The starting design is a 126-residue nanobody that finds no well-defined position on its target. That target is XapR, a bacterial helix-turn-helix transcriptional regulator, and the sequence used may represent just one domain of it.

The target sequence is: MELRQLEHFVAAAEELHFTRAAKRMNIVQSGLSSSIGALERELHARLFVRSTRAVRLTREGEVLLGEARRILAAGAGRGAGDTAG

The starting nanobody is: QVQLQESGGGLVAAGGSLRLSCAASGNTSRIRITGWYRQAPGKERELVASIYSDGRTVYADSVKGRFTISRDNAKNTVYLAMASLKPEDTAVYYCAAFTYQPSSPGVRPSLLYAYWGQGTQVTVSS

Residues are numbered sequentially along each chain, without an antibody numbering scheme. All structures and binding outcomes here are computer predictions, not measurements. Each design carries substitutions in the nanobody and is compared with its parent, the best design up to that point.

Introducing Tyr52Phe/Thr99Val is predicted to raise binding to the target. The nanobody now takes a defined position, with Phe52 in CDR2 resting against the target's helical residues Val63, Leu64 and Glu67. Val99 in CDR3 makes no lasting contact. Both substitutions remove a hydroxyl, and a plain ring may suit the greasy Val63 and Leu64 better, but neither change is tested alone. This design becomes the parent.

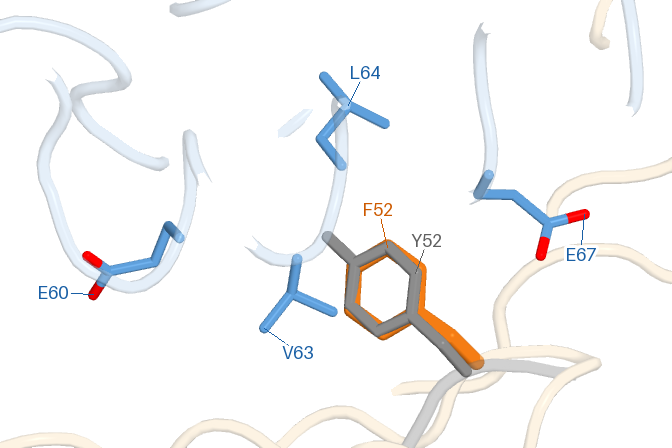
Tyr52Phe beside target Val63, Leu64 and Glu67, with the old side chain in gray, the new one in orange and target residues in blue. Only one of the repeated predictions is pictured each time, with dashes for its possible hydrogen bonds; the text follows the consensus of the predictions, so the two can differ.

The modelled interface after Arg32Leu/Phe98Val is much less stable. In the parent, Arg32 of CDR1 lies along the target's Glu67 and Ile71, while Phe98 of CDR3 meets its Met1, Glu42 and Leu43. The variant has no dependable placement. Both replacements are hydrophobic but shorter, so lost reach at either site could be responsible, as could the loss of charge near Glu67.

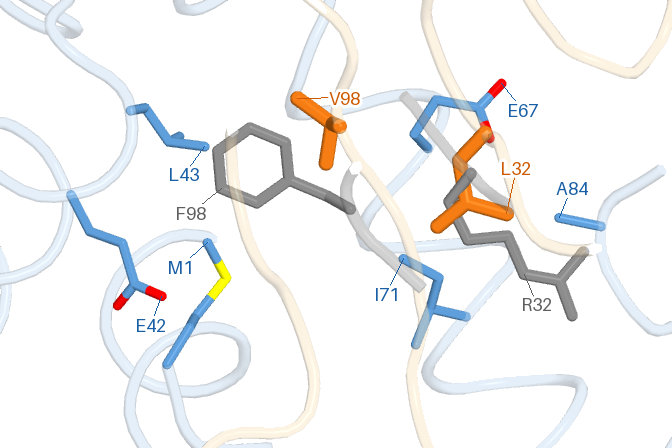
Arg32Leu and Phe98Val, with target Met1, Glu42, Leu43, Glu67 and Ile71.

With Phe98Ile/Ser110Leu, predicted engagement of the target is reduced. Ser110 in the parent's CDR3 touches target Leu3 and forms a hydrogen bond with it, backbone to backbone. The variant cannot be placed reliably. Leucine may crowd that close approach, and isoleucine lacks the broad face that Phe98 offers to Met1 and Leu43, but the two effects cannot be separated.

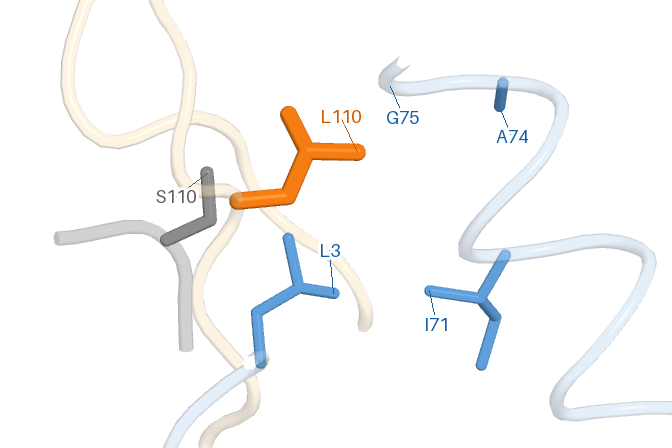
Ser110Leu, with target Leu3, Ile71, Ala74 and Gly75.

Following Phe98Gln, the nanobody is expected to bind less tightly. The ring that lay against target Met1, Glu42 and Leu43 gives way to a flexible polar amide, and the binding geometry becomes uncertain. This single substitution shows that position 98 matters in its own right, probably because a large nonpolar surface suits the methionine and leucine opposite.

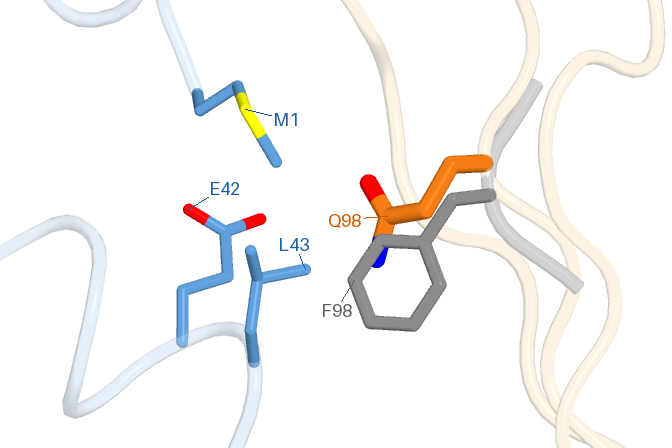
Phe98Gln, with target Met1, Glu42 and Leu43.

Asp54Glu may render the nanobody less potent, according to the model. Asp54 in CDR2 leans on the target's Arg70 while sitting close to the like charge of Glu67. Glutamate keeps the charge and adds a methylene, and no clear arrangement survives. The longer side chain may fit poorly between an attractive neighbor and a repulsive one.

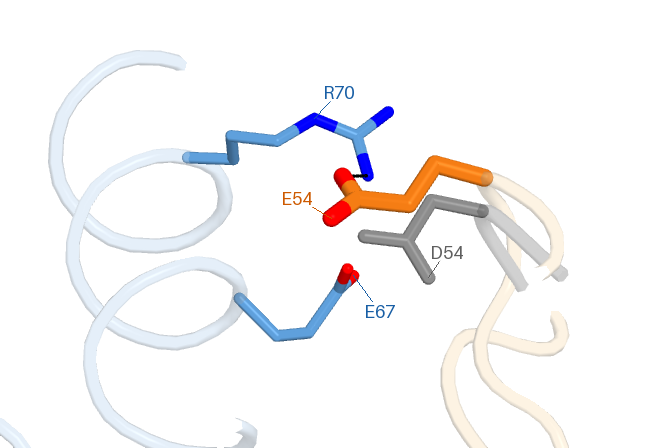
Asp54Glu, with target Glu67 and Arg70.

The predicted binding outcome for Arg32Tyr is a loss. The parent's contacts from this position to target Glu67 and Ile71 give way to an unsettled complex. Tyrosine is large and could in principle cover an isoleucine, so bulk alone seems insufficient. Arginine's flexibility, its positive charge, or both may be what suits this stretch of helix.

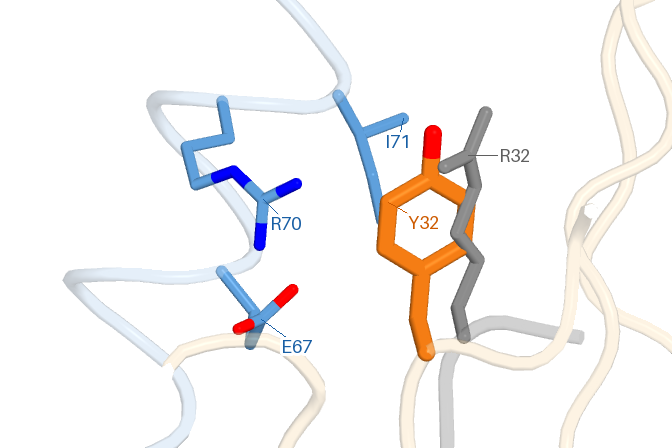
Arg32Tyr, with target Glu67, Arg70 and Ile71.

Introducing Arg56Leu/Pro109Tyr is predicted to lower binding sharply. Arg56 in CDR2 lies over target Val63, close to the like-charged Arg59, and Pro109 in CDR3 touches target Glu2. Leucine might seem a good way to remove repulsion while keeping a nonpolar contact, yet the variant has no secure position. Arginine may contribute more than its charge suggests, or replacing proline may loosen CDR3.

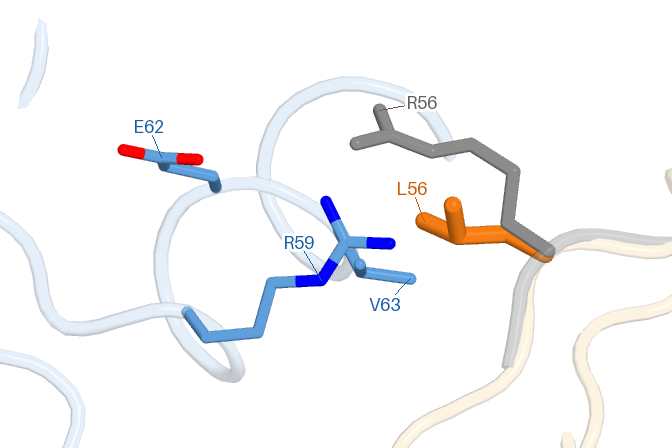
Arg56Leu, with the variant laid onto the parent's pose beside target Arg59, Glu62 and Val63.

The computed interface after Phe52Ala/Ser53Thr is far less stable. In the parent, Phe52 covers target Val63, Leu64 and Glu67, and the neighboring Ser53 hydrogen bonds to Glu67 and Arg70. The variant's placement is unresolved. Alanine probably leaves too little side chain to cover the patch, while threonine keeps the hydroxyl but adds a methyl that could disturb its alignment. Either could account for the result.

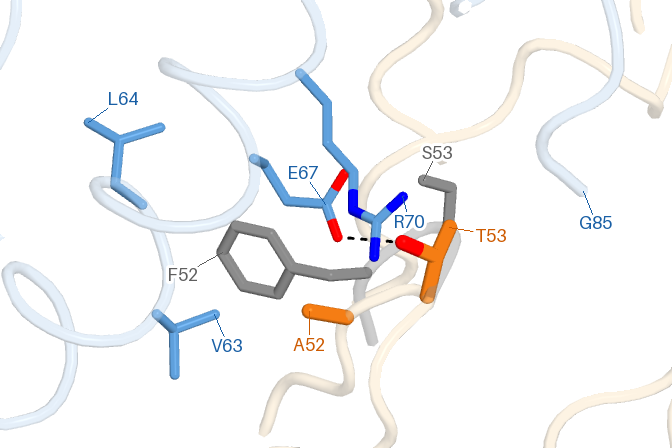
Phe52Ala and Ser53Thr, with target Val63, Leu64, Glu67 and Arg70.

With Ser110Ile, predicted target engagement is greatly reduced. The parent's backbone hydrogen bond to target Leu3 is no longer seen, nor is any consistent way of docking. Such a bond does not use the serine hydroxyl, but it does require the two chains to lie close and in register. A larger side chain plausibly interferes, even when its greasiness appears to match the leucine opposite.

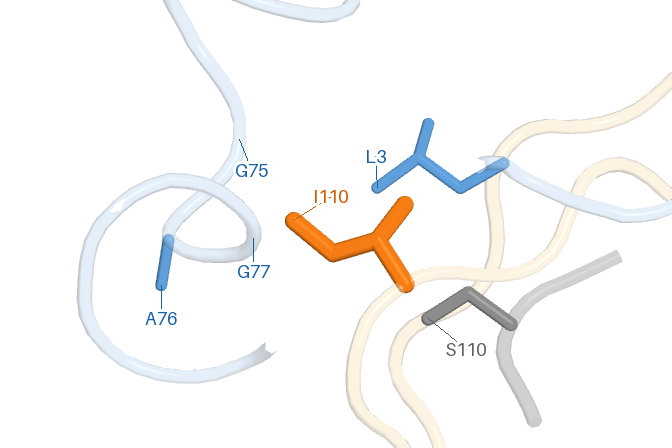
Ser110Ile, with target Leu3, Gly75, Ala76 and Gly77.

Following Ser53Asp/Tyr100Ser, the nanobody is expected to bind much less tightly. The parent uses Ser53 to hydrogen bond with target Glu67 and Arg70, and Tyr100 in CDR3 to cover Leu3 and Ile71. The variant settles nowhere convincingly. Aspartate could pair with Arg70 but would confront Glu67 with another negative charge, and serine at 100 offers little nonpolar surface. Their shares of the loss are unknown.

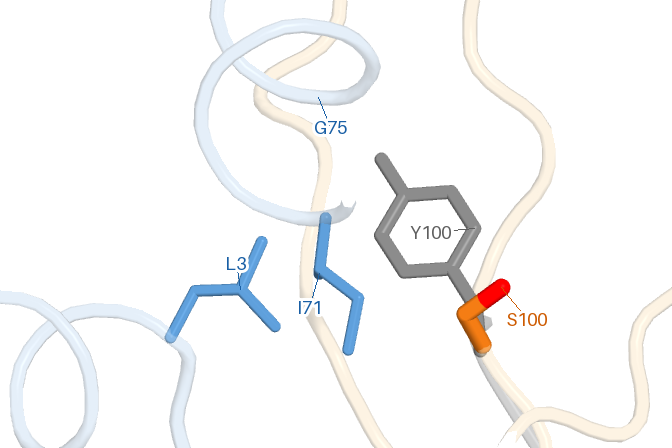
Tyr100Ser, with the variant laid onto the parent's pose beside target Leu3, Ile71 and Gly75.

Leu111Ser may render the nanobody far more potent, by the model's estimate. Leu111 in CDR3 presses against the target's Glu2, whereas serine only grazes Met1, Glu2 and Leu3. The contacts alone do not explain so large a gain. A small polar residue may be more comfortable beside the glutamate, or may let the loop sit more easily along the target's N-terminus. This design becomes the parent, retaining Phe52 and Val99.

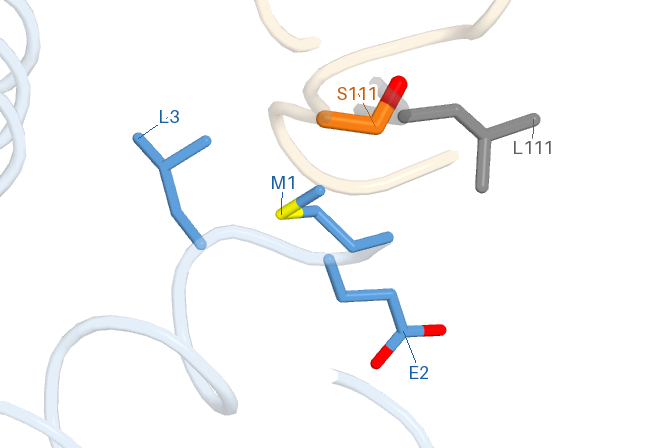
Leu111Ser, with target Met1, Glu2 and Leu3.

The predicted binding outcome for Asp54Thr/Thr57Arg is a large loss. In the new parent, Asp54 forms a salt bridge with target Arg70, though it remains near Glu67, and Thr57 in CDR2 makes a hydrogen bond involving backbone with target Arg59. The variant lacks a trustworthy orientation. Threonine at 54 cannot keep the salt bridge, and arginine at 57 may be repelled by Arg59, so there are two plausible electrostatic causes.

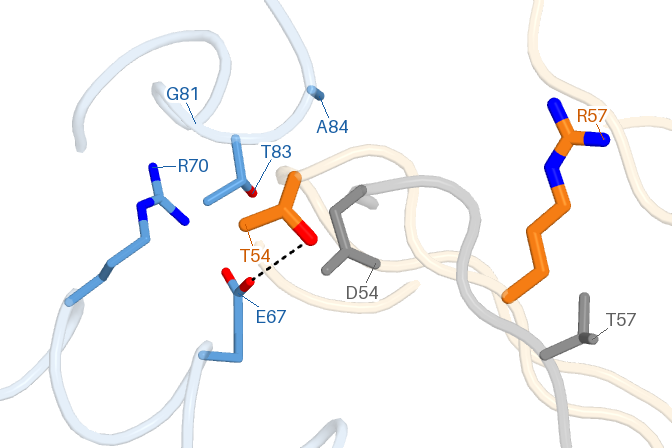
Asp54Thr and Thr57Arg, with target residues including Glu67 and Arg70.

Introducing Val58Asp/Pro109Lys is expected to lower binding greatly. Val58 in CDR2 nestles against target Arg59, Glu60 and Val63, while Pro109 has no persistent contact in this parent. No definite complex emerges for the variant. Aspartate brings a negative charge beside Glu60 and removes a nonpolar partner for Val63, which makes it the more obvious suspect, although the loss of proline could also reshape CDR3.

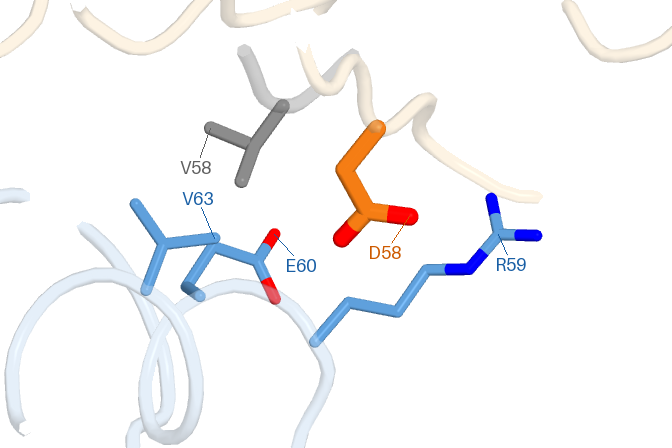
Val58Asp, with target Arg59, Glu60 and Val63.

The modelled interface after Phe52Val/Tyr100Leu is more stable. Val52 keeps contact with target Val63 and Glu67 but gives up Leu64, and Leu100 keeps Leu3 but gives up Ile71. Elsewhere, the nanobody's Ser53 gains a backbone-mediated hydrogen bond to Glu67. Its Arg32 no longer touches Glu67 or sits near the like-charged Arg70, and framework Arg45 stops resting against target His44.

Smaller hydrophobic side chains may let the nanobody settle into a better fit, although neither substitution can be credited alone. Aromatic rings are evidently not required at these two positions. Both substitutions join Val99 and Ser111 in the new parent.

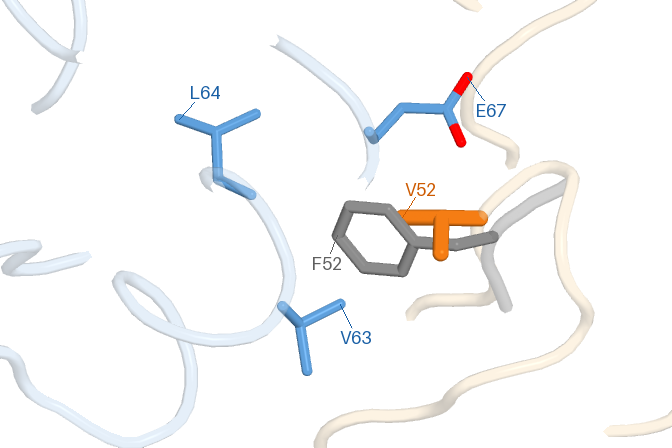
Phe52Val, with target Val63, Leu64 and Glu67.

With Arg30Thr/Arg32Ser, predicted engagement is much reduced. In the parent's CDR1, Arg30 lies near the like charge of target Arg78, and Arg32 rests on Ile71. The variant's position becomes indeterminate, so any relief of repulsion at 30 is not enough. Serine is probably too short to reach Ile71, though Arg30 may also have a role that its contacts do not reveal.

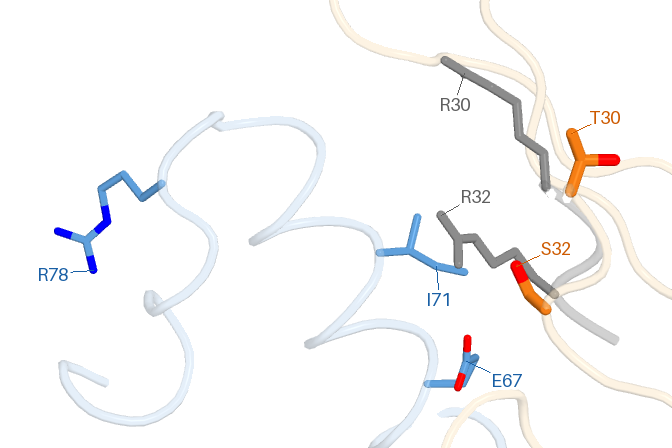
Arg30Thr and Arg32Ser, with target Glu67, Ile71 and Arg78.

Following Ser110Trp, the nanobody is expected to bind less tightly. It remains docked, and tryptophan lies against target Leu3, but the backbone hydrogen bond to that residue is lost. Arg32 of the nanobody regains contact with Glu67, and its Asp54 moves away from that acid, without making up the difference. The result suggests that side-chain contact with Leu3 is a poor exchange for backbone pairing.

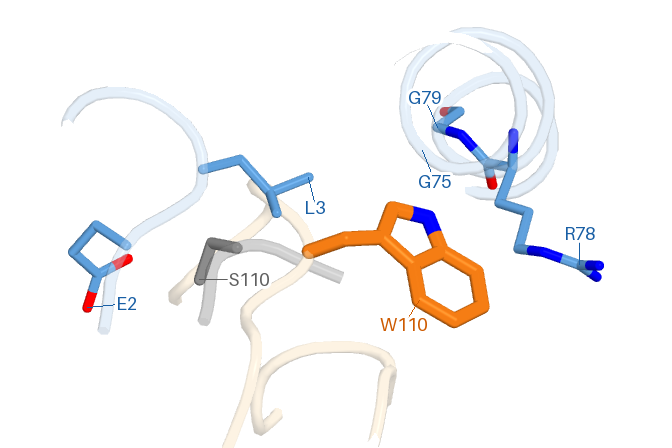
Ser110Trp, with target Glu2, Leu3, Gly75 and Arg78.

Arg32Gln/Pro109Trp may render the nanobody far less potent, as modelled. Glutamine preserves arginine's contact with target Ile71, and tryptophan reaches Gly75 and Arg78, whereas proline only brushed Leu3. These contacts do not explain the decline. The missing positive charge or a change in the shape of CDR3 might, but the paired substitutions leave the question open.

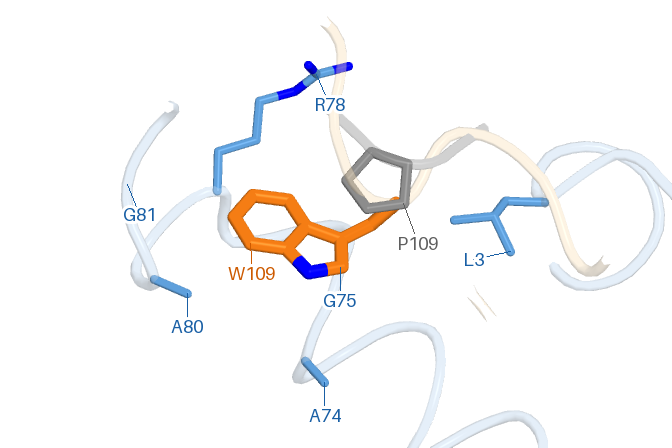
Pro109Trp, with target Leu3, Ala74, Gly75 and Arg78.

The best design overall carries Tyr52Val/Thr99Val/Tyr100Leu/Leu111Ser relative to the start. It is predicted to bind far better than the starting nanobody, although its modelled interface is only moderately certain.

Its sequence is: QVQLQESGGGLVAAGGSLRLSCAASGNTSRIRITGWYRQAPGKERELVASIVSDGRTVYADSVKGRFTISRDNAKNTVYLAMASLKPEDTAVYYCAAFVLQPSSPGVRPSSLYAYWGQGTQVTVSS

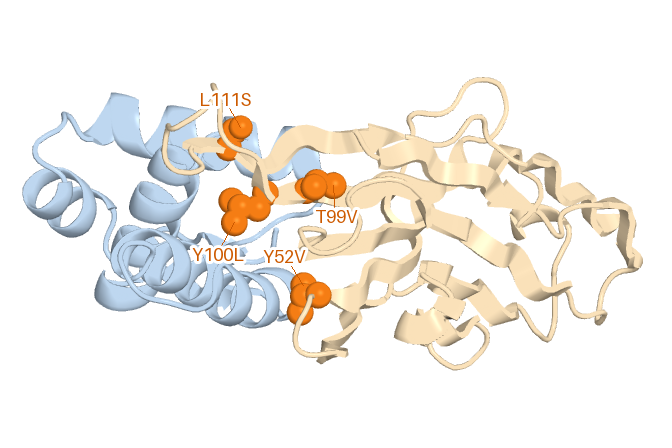
The final complex, with the target in pale blue, the nanobody in pale orange and the side chains that differ from the start as orange spheres.

Along the target helix that runs from Arg59 through Ile71, the predictions favor a CDR2 that mixes compact hydrophobic residues with well-placed polar ones. Val52 and Val58 meet Val63, Ser53 hydrogen bonds to Glu67 and Arg70, and the short acid Asp54 lies against Arg70. Arg56 bonds to the backbone of Val63, and Thr57 to Arg59. From CDR1, Arg32 covers Ile71, and every design that replaces it fares worse.

At the target's N-terminus, the predictions favor backbone pairing with CDR3, from Ser110 to Leu3 and from Leu112 to Met1. They prefer a small residue at 110 and serine over leucine at 111, beside Glu2. Nonpolar support comes from Leu100 against Leu3, Leu112 against Met1 and Ile71, and the ring of Phe98 against Met1, Glu42 and Leu43. The nanobody's framework residues Tyr37, Arg45 and Leu47 complete the interface around target Leu43 and His44, though none is varied here.

The clearest changes to avoid, each predicted to weaken binding on its own, are bulky residues at 110, glutamine at 98, glutamate at 54 and tyrosine at 32. Paired substitutions also argue, less firmly, against acids at 53 or 58, arginine at 57, very small side chains at 52 or 100, and replacing Pro109. Throughout, the predictions favor side chains sized to preserve the hydrogen bonds around them over those that simply add contact.